Client: The target is a DUF4174 domain-containing protein from Sphingomonas, or possibly one domain of it: MRGTFTPLRRWLRVIGPLLPLTLAAAVQAQPDSAERRDLDPRLIVIFAPSRSDPNLLRQRALLRQSQRGMAERDVHVIEVVGDTVAGAHDYAAALRQRYAVPRGRFGVVLVGRDGGVKFRSAEAVVPIRIERIIDAMPMRLREMSGR

The starting minibinder is: DIEGIVFMYRARYERIKRVFKKLAKRSKKSGKAVKEVKSLLRELKKAIKEGEKAAGSDSEAEEERVSAALSKAWRKLKKAVVKLIP

Co-folded model of the target and the binder:
């Protein structure tokens, strides 16, 4: 019985525990400080209309293969599938409005430590593309230089 | 996997330690608040070491336990460090 459901639960664990930081990033209207930005994770927000969406399934598989690369870049994954949210406390409708991905559409959004959208795609994205975008960011360059 | 989770939290530990060192140099810091952060840094470091010991396991239950412990230690530490930001 447990073996039958293990792959799905592994996915949910790969998404990780719910972090309050996603609420700060999703609803950011507070004064910005360098110290605060250094502590907020980068976000990949995946939007899908249903659990069976082919782009969702592909994106999950791709990110599973790149867990170390995402971890090195302090990336936290949020999934919005229909009305269900994993990885954040926000409601699905709020996240869809914030990132302009309507219900019924697949979308991937990369959010920087400053809460800004850095990249978006209507299709599943190979992780190396996400990594290259992150590695060009000023804050990432400072992190890699030991600054 | 456990190795990836631990790697992420080790990077987080080093980053928040740097942020804390900068904040602790400021003249308005409370000695009690600084002592609390130092204690929570040790707690997170301990949780990281426990995760490293478990890194060879394929157990889903072990992965969940390691992830939960690291997340809890991190959340407490981040909350304490944020209080030092003016």

Consultant: All structures here are computed, and each change in binding reflects how a structure prediction model rates that variant's interface, with nothing measured.

Client: What does Leu23Tyr do in the binder's first helix?

Consultant: It scores below the starting design, which remains the baseline. Both side chains rest against the target's Glu35, but with tyrosine the binder moves. Its Lys22 replaces Arg26 as the salt-bridge partner of Glu35, and its Arg15 loses contact with the target's Arg113. The bulkier ring may force this rearrangement, and a new backbone hydrogen bond from Ile85 to the target's Arg36 evidently doesn't compensate.

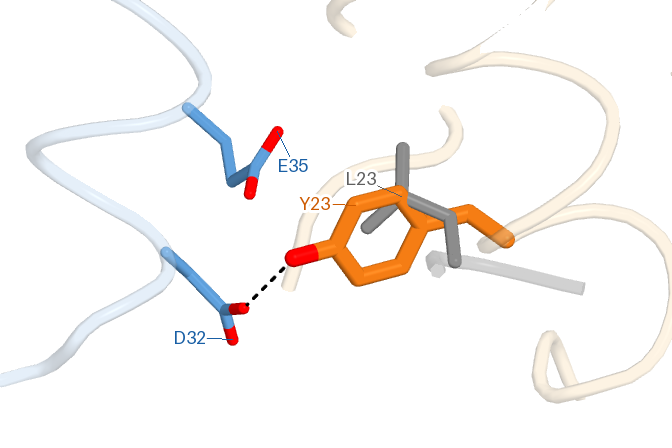
Leu23Tyr near Asp32 and Glu35, with the old side chain in gray, the new one in orange and target residues in blue. Only one of the repeated predictions is pictured each time, with dashes for its possible hydrogen bonds; only those that persist from model to model count as bonds in the text.

Client: And Arg26Phe, further along that helix?

Consultant: The modelled interaction gets weaker. Arginine forms a salt bridge with the target's Glu35, whereas phenylalanine finds no lasting partner. An uncharged ring has little to offer a carboxylate, which probably explains the loss.

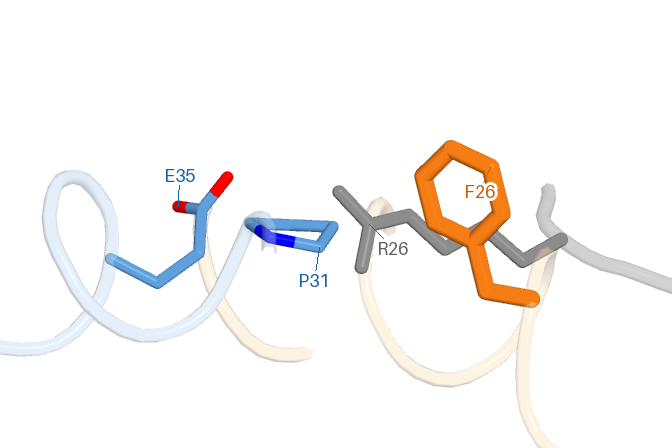
Arg26Phe with the target's Pro31 and Glu35.

Client: How does Arg12Val fare, also in the first helix?

Consultant: It falls far behind in the prediction. Arg12 pairs with the target's Asp74, and with valine the binder can no longer be placed reliably. A short hydrocarbon side chain has neither the reach nor the charge for that salt bridge, which looks like an anchor.

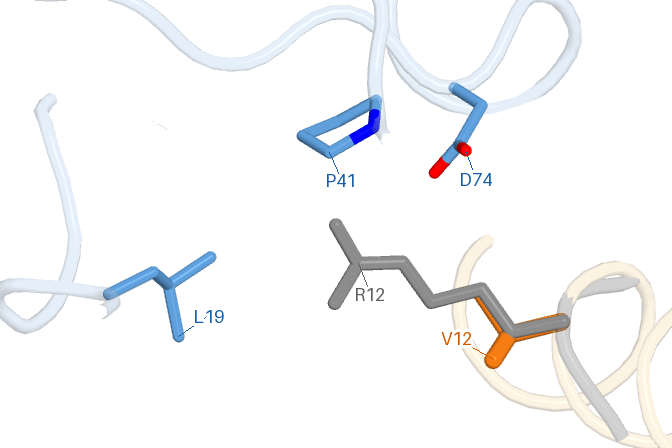
Arg12Val, overlaid on the earlier pose, with the target's Leu19, Pro41 and Asp74.

Client: What about Ala11Asn + Arg26Lys, both in that helix?

Consultant: The pair is predicted to improve binding and becomes the baseline. Ala11 has no regular partner, while asparagine brushes the target's Ala71 and Glu72. Lys26 keeps the positive charge but only grazes the target's Glu35 in this structure. These light contacts don't explain much, and the step can't separate the two mutations.

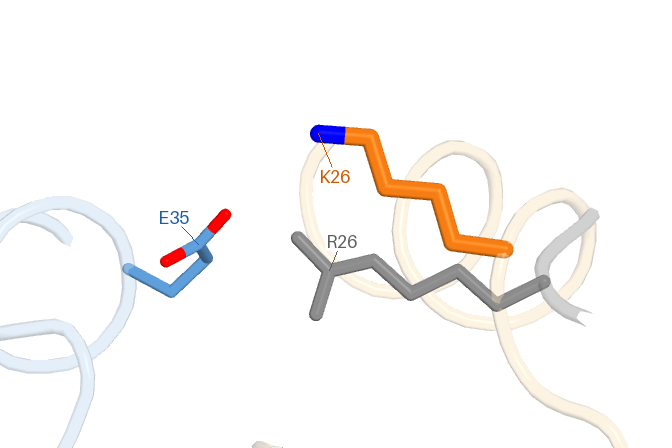
Arg26Lys beside the target's Glu35, with the old binder overlaid on the new pose.

Client: What happens with Arg15Asn, midway along the first helix?

Consultant: The design is far less likely to bind, by the model. Arg15 lies against the target's Asp38 and Arg113 and forms a salt bridge with Asp74. Asparagine leaves the docking uncertain. A long, positive side chain seems valuable between those acids, even with the target's own arginine nearby.

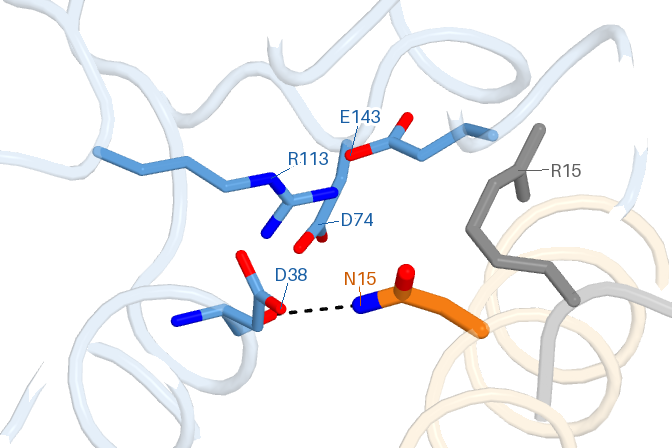
Arg15Asn among the target's Asp38, Asp74, Arg113 and Glu143.

Client: And Lys22Leu, in the same helix?

Consultant: It scores far below the baseline. Lys22 has no persistent contact with the target, yet the leucine variant has no trustworthy placement. The contacts don't account for this, so a residue without a partner isn't automatically free to change.

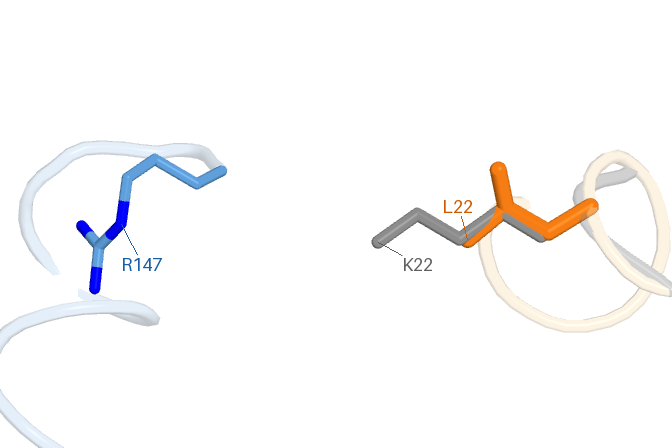
Lys22Leu, overlaid on the earlier pose, with the target's Arg147.

Client: What does Val82Tyr do in the third helix?

Consultant: It is predicted to impair binding. Valine sits against the target's Arg36. Tyrosine keeps that contact, reaches Leu39 and hydrogen-bonds to Asp40, but the binder shifts and its Lys78 loses the salt bridge to Asp40. The added contacts may be a poor trade for that charge pair.

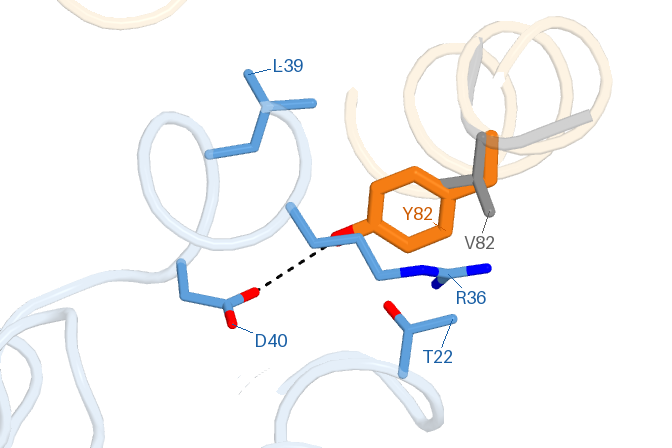
Val82Tyr with the target's Thr22, Arg36, Leu39 and Asp40, the old binder overlaid on the new pose.

Client: How about Gly4Ala, near the start of the first helix?

Consultant: It comes out ahead in the prediction and is carried forward. Glycine only skims the target's Ala71, while alanine settles against Gln67 as the binder repositions. The methyl group adds a little packing surface, and alanine favors a helix more than glycine does. Either could contribute.

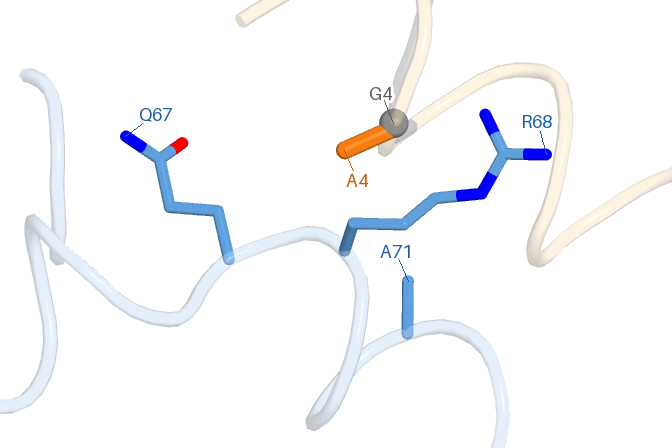
Gly4Ala with the target's Gln67, Arg68 and Ala71, the old binder overlaid on the new pose.

Client: And Ser71Val, in the binder's third helix?

Consultant: It scores level with the baseline, so serine stays. Serine has no consistent partner, and valine just reaches the target's Thr22 with the binder somewhat displaced. So faint a contact apparently adds little.

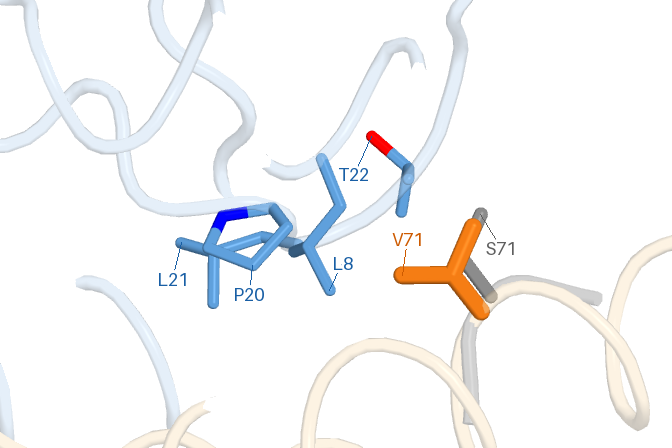
Ser71Val near the target's Leu8, Pro20, Leu21 and Thr22.

Client: What does Phe7Ile do in the first helix?

Consultant: The modelled interaction gets stronger, and this becomes the baseline. Both residues lie against the target's Arg68, Ala71 and Glu72, and the binder's Asp1 actually loses a backbone hydrogen bond to the target's Gln67. The contacts alone don't explain the gain, though a smaller, branched side chain may fit this helical surface better than a flat ring.

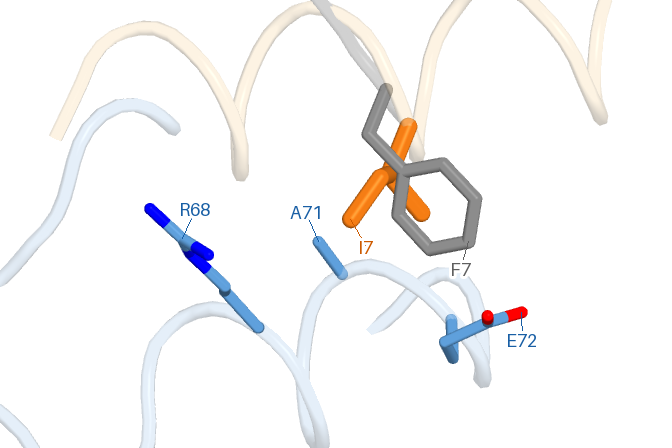
Phe7Ile against the target's Arg68, Ala71 and Glu72.

Client: What about Ile7Arg + Ser67Trp, in the first and third helices?

Consultant: Together they score far below the baseline. Arg7 gives up isoleucine's packing and puts a positive charge near the target's Arg68, while the binder's Ala4 loses contact with the target's Gln67. Where Ser67 has no partner, tryptophan meets the target's Leu12, Gly16 and Pro17. Repulsion and lost packing at position 7 are plausible causes, but the tryptophan can't be cleared.

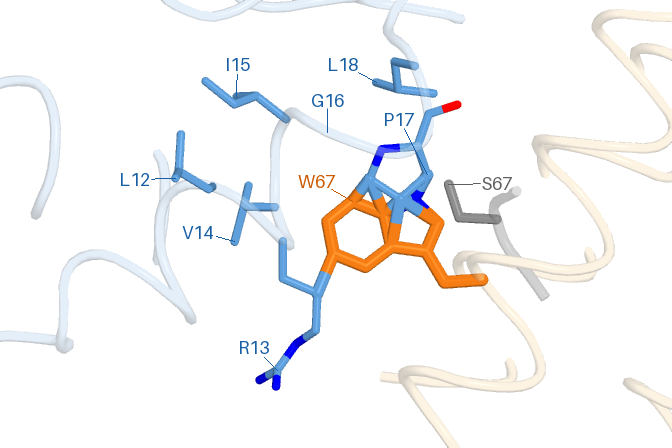
Ser67Trp beside the target's stretch from Leu12 to Leu18.

Client: How does Glu64Asp fare in the third helix?

Consultant: The prediction hardly changes, and glutamate stays. The binder adjusts its position, and the shorter acid keeps the salt bridge to the target's Arg13. Side-chain length seems unimportant here.

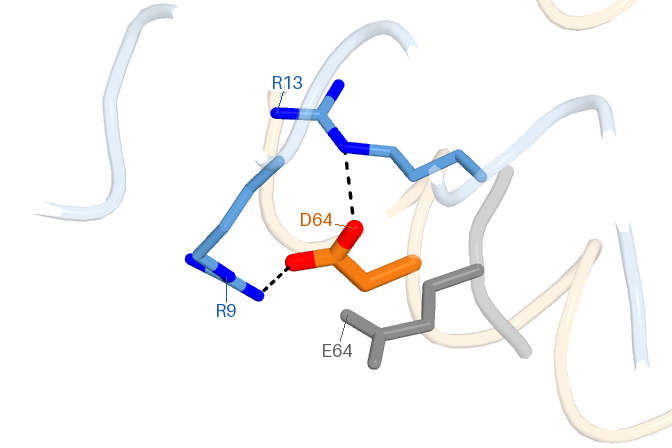
Glu64Asp with the target's Arg9 and Arg13.

Client: And Arg12Asp + Glu64Gln?

Consultant: That combination is much less likely to bind, by the model. Asp12 hydrogen-bonds to the target's His76, but it faces Asp74 with a like charge instead of a salt bridge. Gln64 loses the pairing with the target's Arg13. The binder also moves, and its Ile7 leaves the target's Glu72. Given Arg12Val, I suspect the charge reversal, although two salt bridges disappear at once.

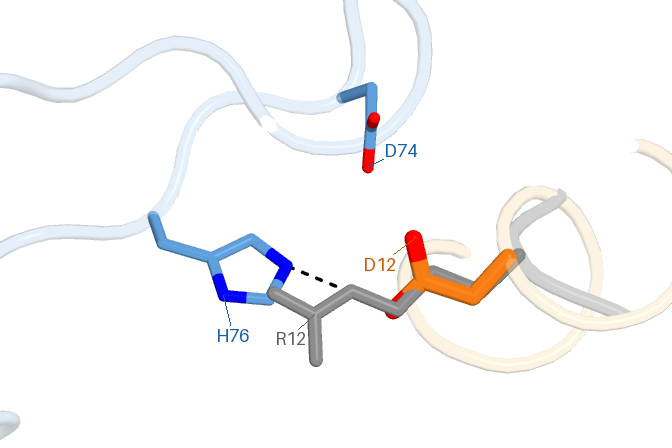
Arg12Asp with the target's Asp74 and His76, the old binder overlaid on the new pose.

Client: What if Lys26Arg restores the original residue?

Consultant: It scores about the same, so lysine remains. In the current baseline Lys26 forms a salt bridge with the target's Glu35, and arginine does too. Either positive residue seems to serve, which hints that Asn11 matters in the earlier paired gain, though it is never tested alone.

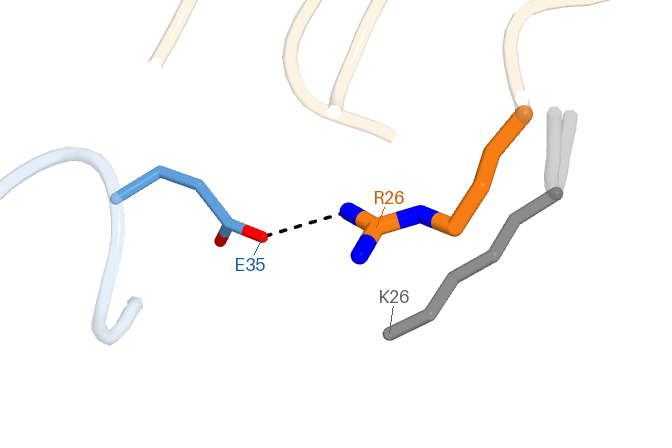
Lys26Arg beside the target's Glu35.

Client: And Ile85Met, in the binder's tail?

Consultant: Predicted binding is essentially unchanged, and isoleucine is kept. Both hydrophobic side chains lean on the target's Glu35 and Arg36. Elsewhere, the binder's Asp1 regains its hydrogen bond to the target's Gln67 while Leu23 loses touch with Glu35, with no net effect.

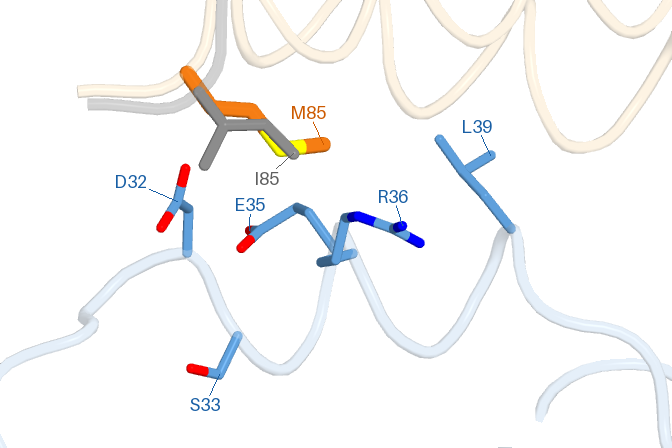
Ile85Met with the target's Asp32, Ser33, Glu35, Arg36 and Leu39.

Client: What does Glu64Gln do alone?

Consultant: It comes out even in the prediction, leaving the baseline as it is. The salt bridge to the target's Arg13 disappears and the binder shifts, at no evident cost. That bridge looks dispensable, which points to Arg12Asp as the main cause of the large loss when the two are combined.

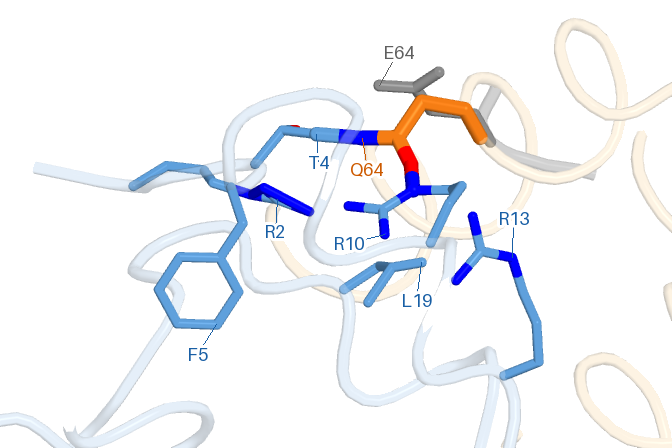
Glu64Gln with the target's Arg2, Thr4, Phe5, Arg10, Arg13 and Leu19.

Client: How about Arg75Trp, in the third helix?

Consultant: The modelled interaction is about as strong as before, so arginine stays. Arg75 holds no contact, whereas tryptophan lies against the target's Pro20, and the binder's Glu3 gains a salt bridge to the target's Arg68. Rings often pack well against proline, but these additions bring no evident benefit.

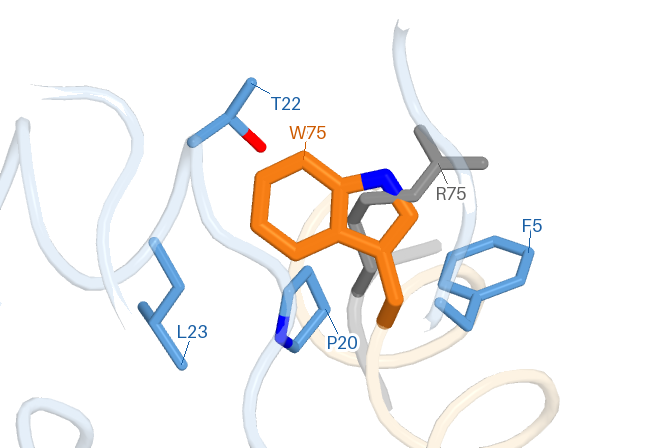
Arg75Trp near the target's Phe5, Pro20, Thr22 and Leu23.

Client: And Ser67Gly, in that helix too?

Consultant: It scores on a par with the baseline and isn't adopted. Serine has no stable partner, and glycine comes only marginally into contact with the target's Leu18. The binder's Met8 picks up contact with the target's Asp74. The serine hydroxyl appears to contribute little.

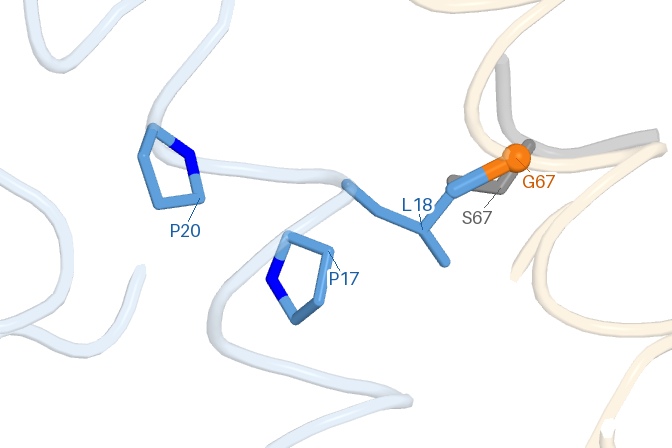
Ser67Gly near the target's Pro17, Leu18 and Pro20.

Client: What does Glu60Trp do, earlier in the third helix?

Consultant: The design is about as likely to bind, by the model, and glutamate stays. A salt bridge to the target's Arg10 gives way to packing against the same residue, and the binder's Glu3 again pairs with the target's Arg68. Aromatic rings can lie favorably along arginine, which may offset the lost charge pair.

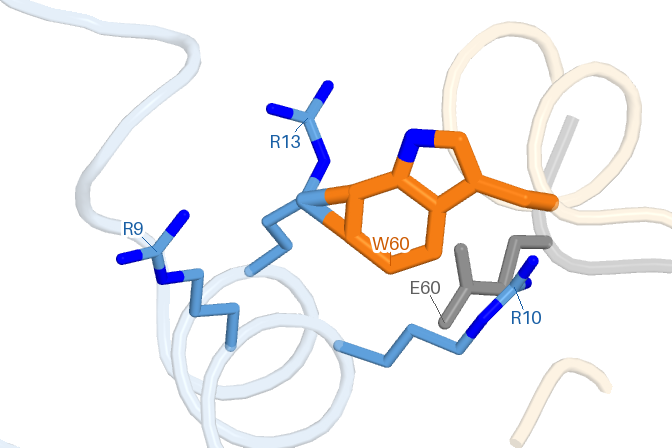
Glu60Trp with the target's Arg9, Arg10 and Arg13.

Client: Which design is best overall?

Consultant: The one carrying Gly4Ala + Phe7Ile + Ala11Asn + Arg26Lys. It scores far above the starting design, and its interface is predicted with confidence.

Its sequence is: DIEAIVIMYRNRYERIKRVFKKLAKKSKKSGKAVKEVKSLLRELKKAIKEGEKAAGSDSEAEEERVSAALSKAWRKLKKAVVKLIP

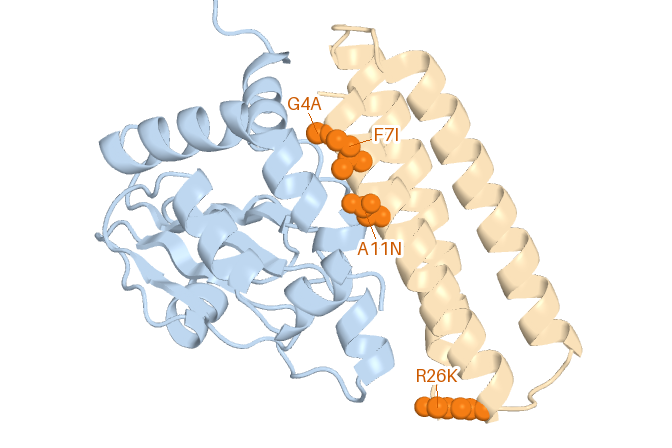
The whole final complex, with the target in pale blue, the binder in pale orange and side chains that differ from the start as orange spheres.

Client: So what does this target want from a binder?

Consultant: The predictions favor a first helix that presents long, positive side chains to the target's acids: Arg12 at Asp74, Arg15 by Asp38 and Arg113, and lysine or arginine at position 26 for Glu35. They also favor keeping Lys22, for unclear reasons.

Compact hydrophobic residues supply the packing. The binder's Ala4 and Ile7 suit the target helix running through Gln67, Arg68, Ala71 and Glu72, with Asn11 a possible help. Its Met8, Ile16 and Val19 cover the target's Ala71, Leu39 and Glu35, though none is varied here. Leu23 meets Glu35, Val82 meets Arg36, and isoleucine or methionine at position 85 touches both. The binder's Lys78 pairs with the target's Asp40.

The predictions disfavor removing either arginine at 12 or 15, placing an acid opposite Asp74, and putting tyrosine at 23 or 82 or phenylalanine at 26. A positive charge at position 7, facing Arg68, is also suspect. Single mutations at binder positions 60, 64, 67, 71 and 75, toward the target's N-terminal region, make little predicted difference, even when they add a contact or remove a salt bridge.